Side-chain replacements in a minibinder for holo-[acyl-carrier-protein] synthase

Our target was holo-[acyl-carrier-protein] synthase from Chlamydiota: MSPILGLGIDIVEIDRIRKGIEEHGFRFTERLFTEEERAYCDAHVDPSPHYAGRFAAKEAIVKALGVGFGKEVSWQDIKILNDEKGKPHVYFSPAFLARLAAPSFLISISHEKNYVVATALWIDQEK

We started from this minibinder: SSFEEKIEFVLYLIELFIEFFKKNSKNYDDDDDFLNAMKEFLKKIKEILKKKGIDIYFDVSFD

Computed backbone of the complex, before any changes:
């Protein structure tokens, strides 16, 4: 069983994300989300809660790692996609994996009317 | 093993927090009161982890 290396939690107001999309459009979503993530979110009647979930999950992941977005990790290095059962999974870019070999995360995303919470538990899979 | 027990305990605390979040997301008239309740719950989680000797890096943000 692998030890726990970090835990990150982020709570996001959905309307903050909605306003970012309204004010900046594709420029906002292109900076923060991959093409696959945008396709998933935009397929919904109201994309904003789904964008907020991905935003929160990415923030939770970098918090668990103990870093921020910048020279070590970019928003495009992390991709959050749901499987057929609706469970979110995290995928990392090849550049990120080259730097931090095969990190293992357990993530969750929970939506409510005005807020979303995401959790990221970083587990050492080498043990 | 103790590692499996630690992971299960942390996942249990996360589940309690998410249940608290879901239950309380619509029970507060003021967003500041809701966010403060979330902060206080997370403080308790940090204290519980310390007391159980689960020494992990734990960081939280509100956006």
């Amino acid at each position: 069983m692998s030890p726990i290396l970090g835990l990150g939690i982020d709570i996001v107001e959905i309307d903050r994300i909605r306003k970012g999309i309204e004010e900046h459009g594709f420029r906002f979503t292109e900076r923060l989300f991959t093409e696959e993530e945008r396709a998933y979110c935009d397929a919904h009647v109201d994309p904003s809660p789904h964008y907020a979930g991905r935003f929160a999950a990415k923030e939770a992941i970098v918090k668990a790692l103990g870093v921020g977005f910048g020279k070590e990790v970019s928003w495009q290095d992390i991709k959050i996609l749901n499987d057929e059962k609706g469970k979110p999974h995290v995928y990392f870019s090849p550049a990120f994996l080259a730097r931090l070999a095969a990190p293992s995360f357990l993530i969750s995303i929970s939506h409510e009317k005005n807020y979303v919470v995401a959790t990221a538990l970083w587990i050492d899979q080498e043990k | 093993s103790s590692f499996e027990e630690k992971i299960e305990f942390v996942l249990y605390l996360i589940e309690l927090f998410i249940e608290f979040f879901k239950k309380n997301s619509k029970n507060y008239d003021d967003d500041d009161d809701f966010l403060n309740a979330m902060k206080e719950f997370l403080k308790k989680i940090k204290e519980i982890l310390k007391k159980k000797g689960i020494d992990i890096y734990f960081d939280v943000s509100f956006d």

Every structure and binding change here came from a computational model, and none was measured.

We began with I56L, which gave essentially no predicted change in affinity. In a binder loop, isoleucine had rested against target I4 and L7. Leucine kept both and added G6, while binder Y57 gained a backbone hydrogen bond to target L5. Either greasy side chain seemed to suit this patch, and the parent sequence stayed.

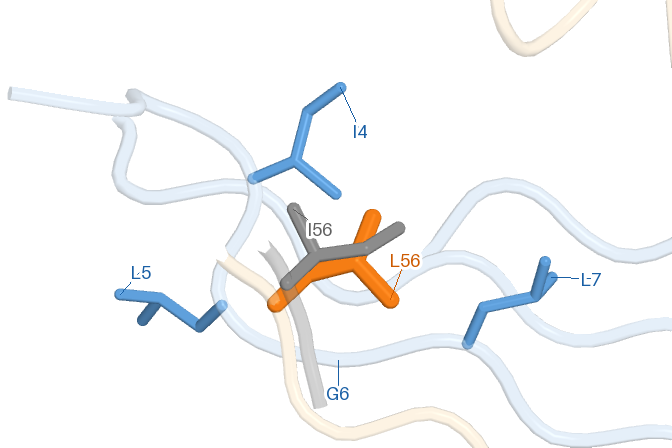
I56L beside target I4, L5, G6 and L7, with the old side chain gray, the new one orange and target residues blue. Throughout, dashed lines are the polar contacts of just the one model drawn; the text goes by what most predictions agree on, which may be fewer bonds.

Next, F3E, D31N and F62H together made for a binder predicted to be about unchanged. In the first helix, position 3 moved from target M1 to P3. In the second, asparagine kept the hydrogen bond to target Y115 without placing a negative charge near target E13. On the strand, histidine still touched target I11. A few contacts elsewhere disappeared, including the hydrogen bond from binder S25 to target E112, so gains and losses may have cancelled.

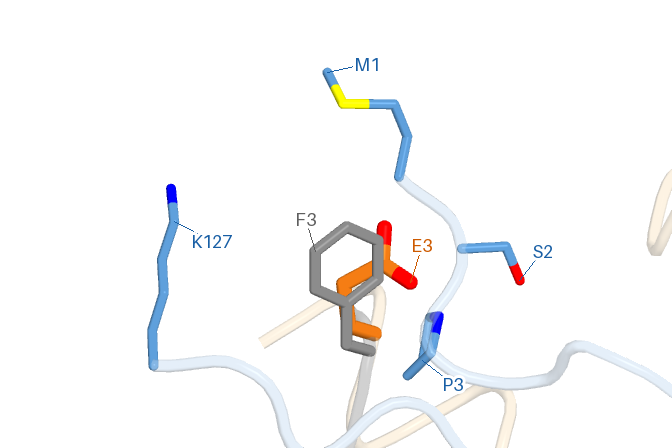
F3E with target M1, S2, P3 and K127.

With F34R, the binder was predicted to hold the target less firmly. This second-helix phenylalanine had leaned on target Y115. Arginine instead formed a salt bridge with target E112, which lost its bond to binder S25. The charge pair was apparently a poor substitute for contact between two rings.

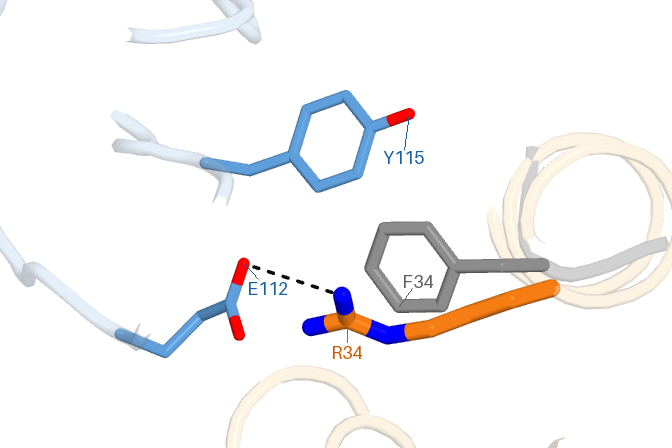
F34R with target E112 and Y115.

When D59E was introduced into the parent sequence, predicted binding was left essentially unchanged. Both acids touched target K63 and made backbone hydrogen bonds to target L7 and I9, a pairing that does not depend on side-chain length. The S25 bond vanished here too, suggesting that it mattered little.

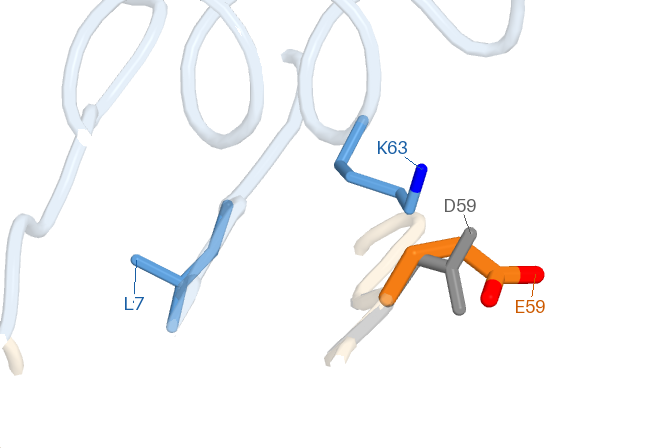
D59E with target L7 and K63.

In the model, F34L appeared to compromise binding. Leucine still reached target Y115, but binder F21 lost touch with target S110, and the S25 bond went again. Taken with the arginine result, this suggested that position 34 needed more than greasiness, perhaps a broad ring that also supported its neighbours.

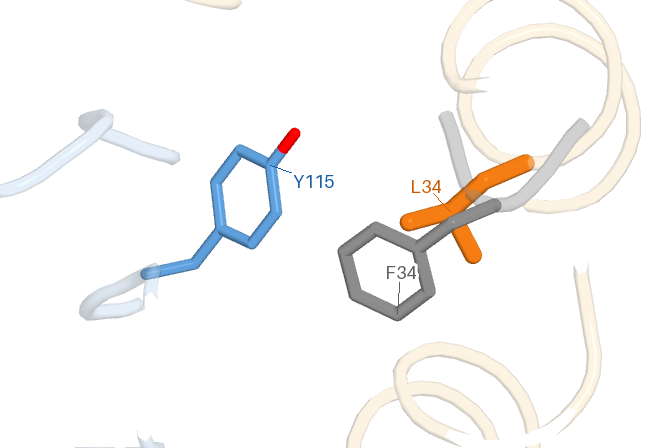
F34L with target Y115.

The variant combining V10E, F62Y and D63F showed a large predicted loss in affinity. The model could not place it reliably, so its new contacts were unknown. Previously, V10 in the first helix had nestled against target I4 and L121, F62 had touched target I11, and the terminal D63 had formed a salt bridge with target R16. Burying a charge or losing that bridge could have been costly, but we could not separate the three replacements.

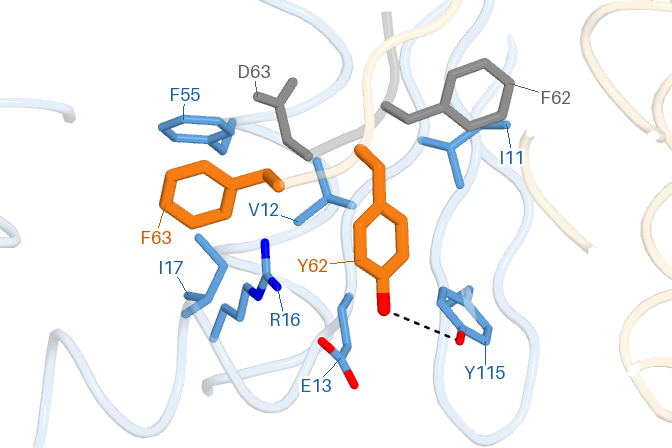
D63F and F62Y near target I11, V12, E13, R16, F55 and Y115.

S61G made for a better predicted binder. This strand serine had hydrogen-bonded to target D10 and K63. Glycine gave up those bonds and kept only the backbone pairing with target I9 and I11, while binder V60 lost contact with target I9. These losses did not explain the gain, though the spot may simply have been crowded. S61G entered the parent sequence.

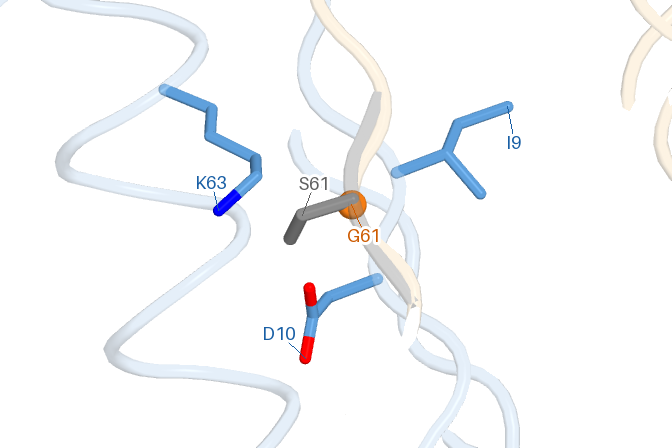
S61G with target I9, D10 and K63.

With F3P and Y57N, the binder was predicted to hold the target more firmly. Proline, which is often comfortable at the start of a helix, touched target P3 as phenylalanine had in this parent. In the loop, tyrosine had lain against target G66. Asparagine kept the backbone bond to target L7 and added hydrogen bonds to the backbone of target K63 and A64, near a helix end where such partners are often available. Either replacement could have helped, and both were carried forward.

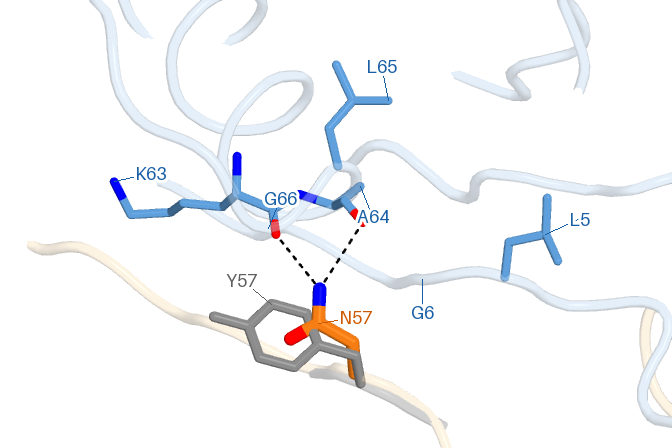
Y57N with target L5, G6, K63, A64, L65 and G66.

When I56L, N57Y and G61R were introduced, predicted binding was weakened. The binder strand appeared to slide along the target. Position 56 moved from target I4 to L7 and I9, and binder D59 exchanged its backbone partner L7 for target I11. Tyrosine lost the asparagine's bonds to target K63 and A64, and arginine made no lasting contact where glycine had paired with target I9 and I11. Arginine may have been too bulky, although it was never tried alone.

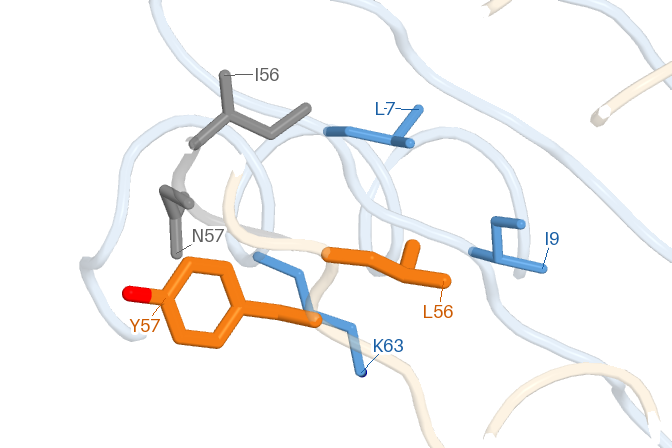
N57Y and I56L with target L7, I9 and K63, the old binder laid onto the new pose.

D63Q appeared neutral in the predictions. Aspartate had bridged to target R16 but also sat near the target acids D10 and E59. Glutamine hydrogen-bonded to target D10 and R16 and added a backbone bond to target E13. Removing the charge probably traded an attraction for relief from repulsion, and we kept aspartate.

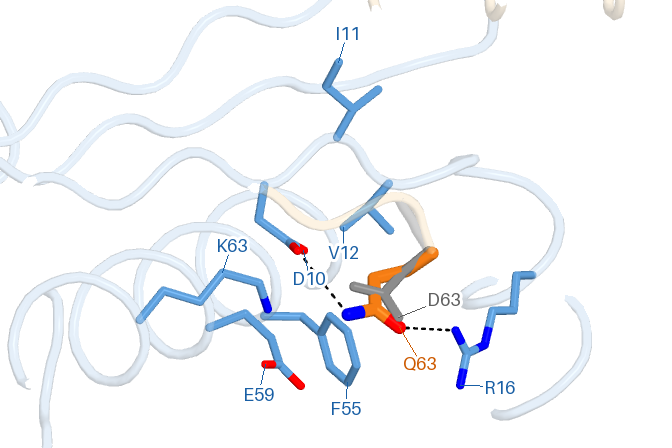
D63Q with target D10, I11, V12, R16, F55, E59 and K63.

Variant F21M brought a large predicted loss in affinity. From the first helix, phenylalanine had spread across target S110, E112, Y115, V116 and V117. Methionine reached only V117, and binder I14, F17 and D31 also lost contacts. A slender, flexible chain apparently could not fill the space of the flat ring.

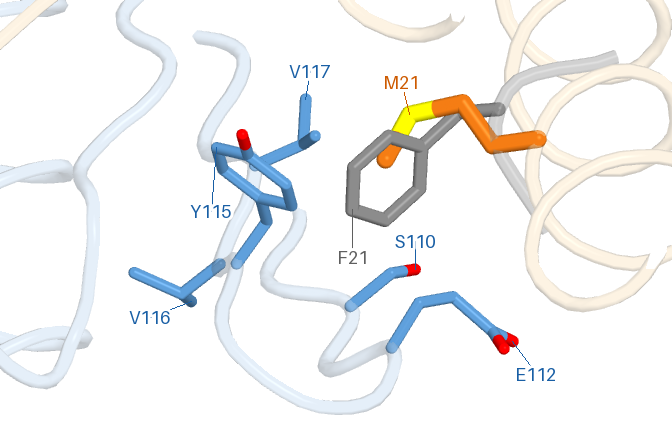
F21M with target S110, E112, Y115, V116 and V117.

Together, F21V, D31F and D63E made for a far worse predicted binder. Valine likewise touched only target V117. Phenylalanine at 31 lay against target E13 and Y115 but could not hydrogen-bond to the tyrosine. Glutamate at 63 bridged to target R16 and K63 while remaining near the target's acids. Losing the ring at 21 was the likeliest cause, though the others may have contributed.

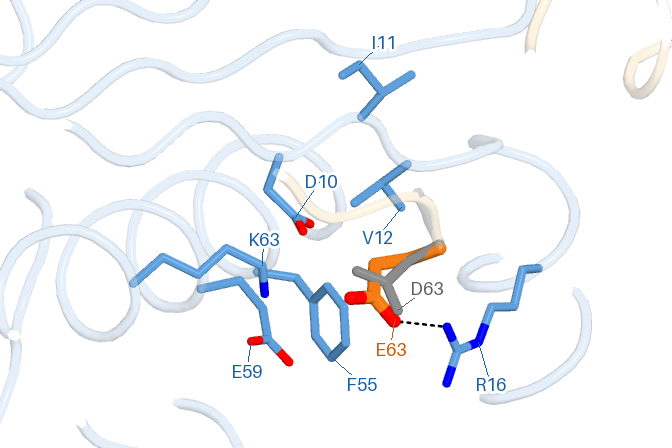
D63E with target D10, I11, V12, R16, F55, E59 and K63.

With P3D and F21V, the binder was expected to hold the target less firmly. Aspartate kept the contact with target P3, but valine again reached only target V117, and binder F17, S25 and D31 lost contacts. The drop was smaller than in the previous step, yet it again pointed to the missing ring.

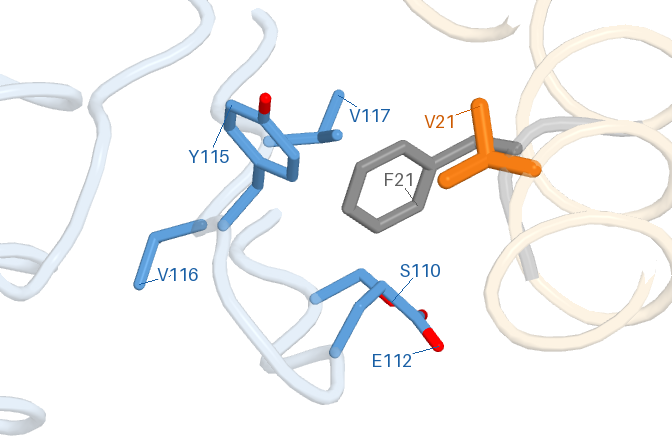
F21V with target S110, E112, Y115, V116 and V117.

When D31K, L35F and D59Q were introduced, predicted binding improved. Lysine gave up the hydrogen bond to target Y115 but stayed against its ring, and turned a repulsion with target E13 into a salt bridge. One helical turn away, phenylalanine kept leucine's contact with target Y115 and also reached I11. Glutamine at 59 preserved the contacts with target L7, I9 and K63. Better charge matching and fuller packing were plausible reasons, but no replacement was isolated. All three joined the parent sequence.

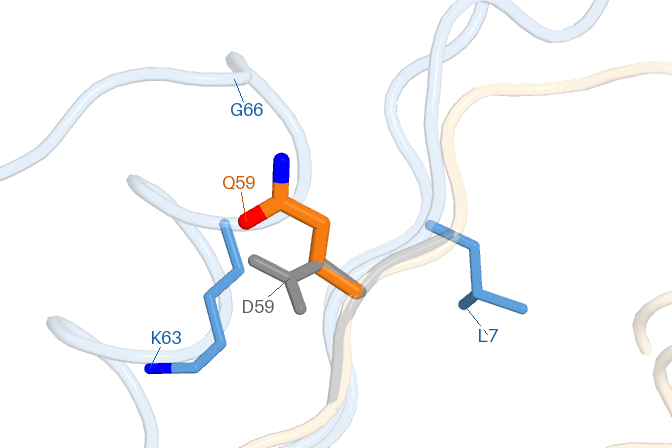
D59Q with target L7, K63 and G66.

N27E with I56L appeared neutral in the model. Loop position 27 had no persistent target contact with either side chain. Leucine at 56 reached target G6 and L7 as well as I4, while binder F35 lost target I11 and the S25 bond dropped out. Again, leucine's extra contacts brought no evident benefit, and the parent stayed.

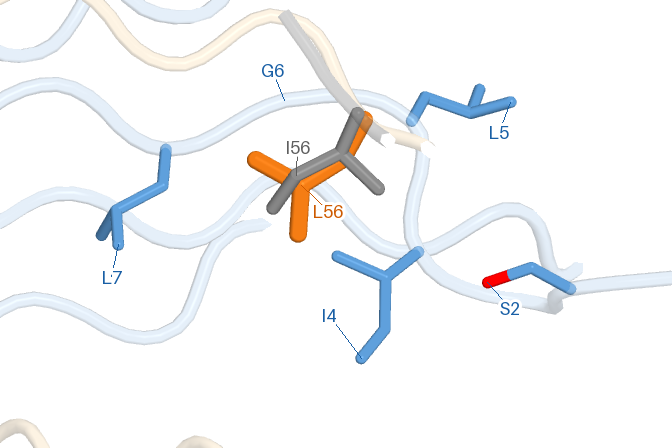
I56L with target S2, I4, L5, G6 and L7.

The variant with K6Q, I48A and D63Q showed essentially no predicted change in affinity. In the first helix, glutamine kept lysine's contact with target P3 and added a hydrogen bond to S2. Position 48, in the second helix, stayed clear of the target. Glutamine at 63 again exchanged the salt bridge for hydrogen bonds to target D10 and R16, seemingly an even trade. None was retained.

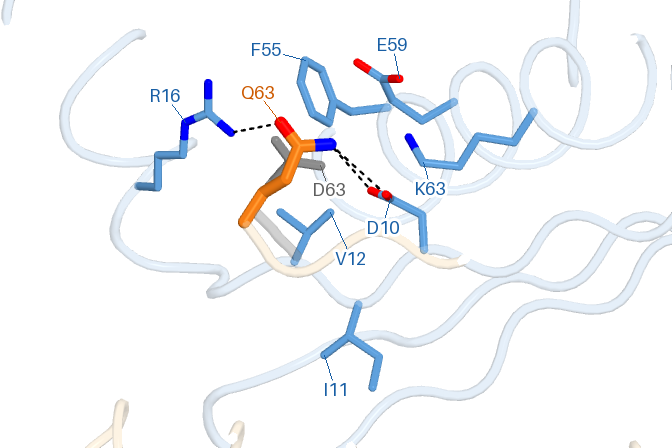
D63Q with target D10, I11, V12, R16, F55, E59 and K63.

The best design therefore carried F3P, D31K, L35F, Y57N, D59Q and S61G. It had a confidently modelled interface and was predicted to bind far better than the start.

Its sequence was: SSPEEKIEFVLYLIELFIEFFKKNSKNYDDKDDFFNAMKEFLKKIKEILKKKGIDINFQVGFD

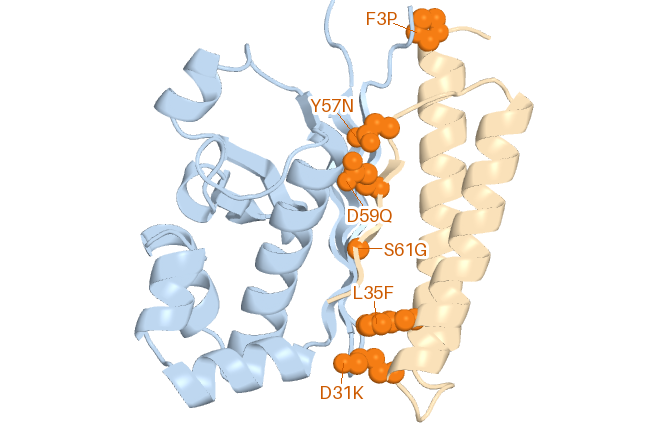
The whole final complex, target pale blue and binder pale orange, with side chains that differ from the start as orange spheres.

So what did this target want? The predictions favored a hydrophobic helix face, with binder I7, V10, L11, I14 and F17 covering the target sheet around L7, I9, L106, T119 and L121, though these positions were hardly tested. The clearest preferences were for phenylalanine at binder 21, beside target V117, and at 34, beside target Y115. Lysine at 31 facing target E13 and phenylalanine at 35 were favored as part of a group.

The predictions also favored a binder strand paired by its backbone with target L7, I9 and I11, with glycine at 61 and, less certainly, asparagine at 57. Binder position 56 accepted isoleucine or leucine, 59 an acid or glutamine, and 63 aspartate or glutamine. They argued against giving up the ring at 21 or 34 and, on evidence from combined replacements only, against a charge at 10 or a bulky side chain at 61.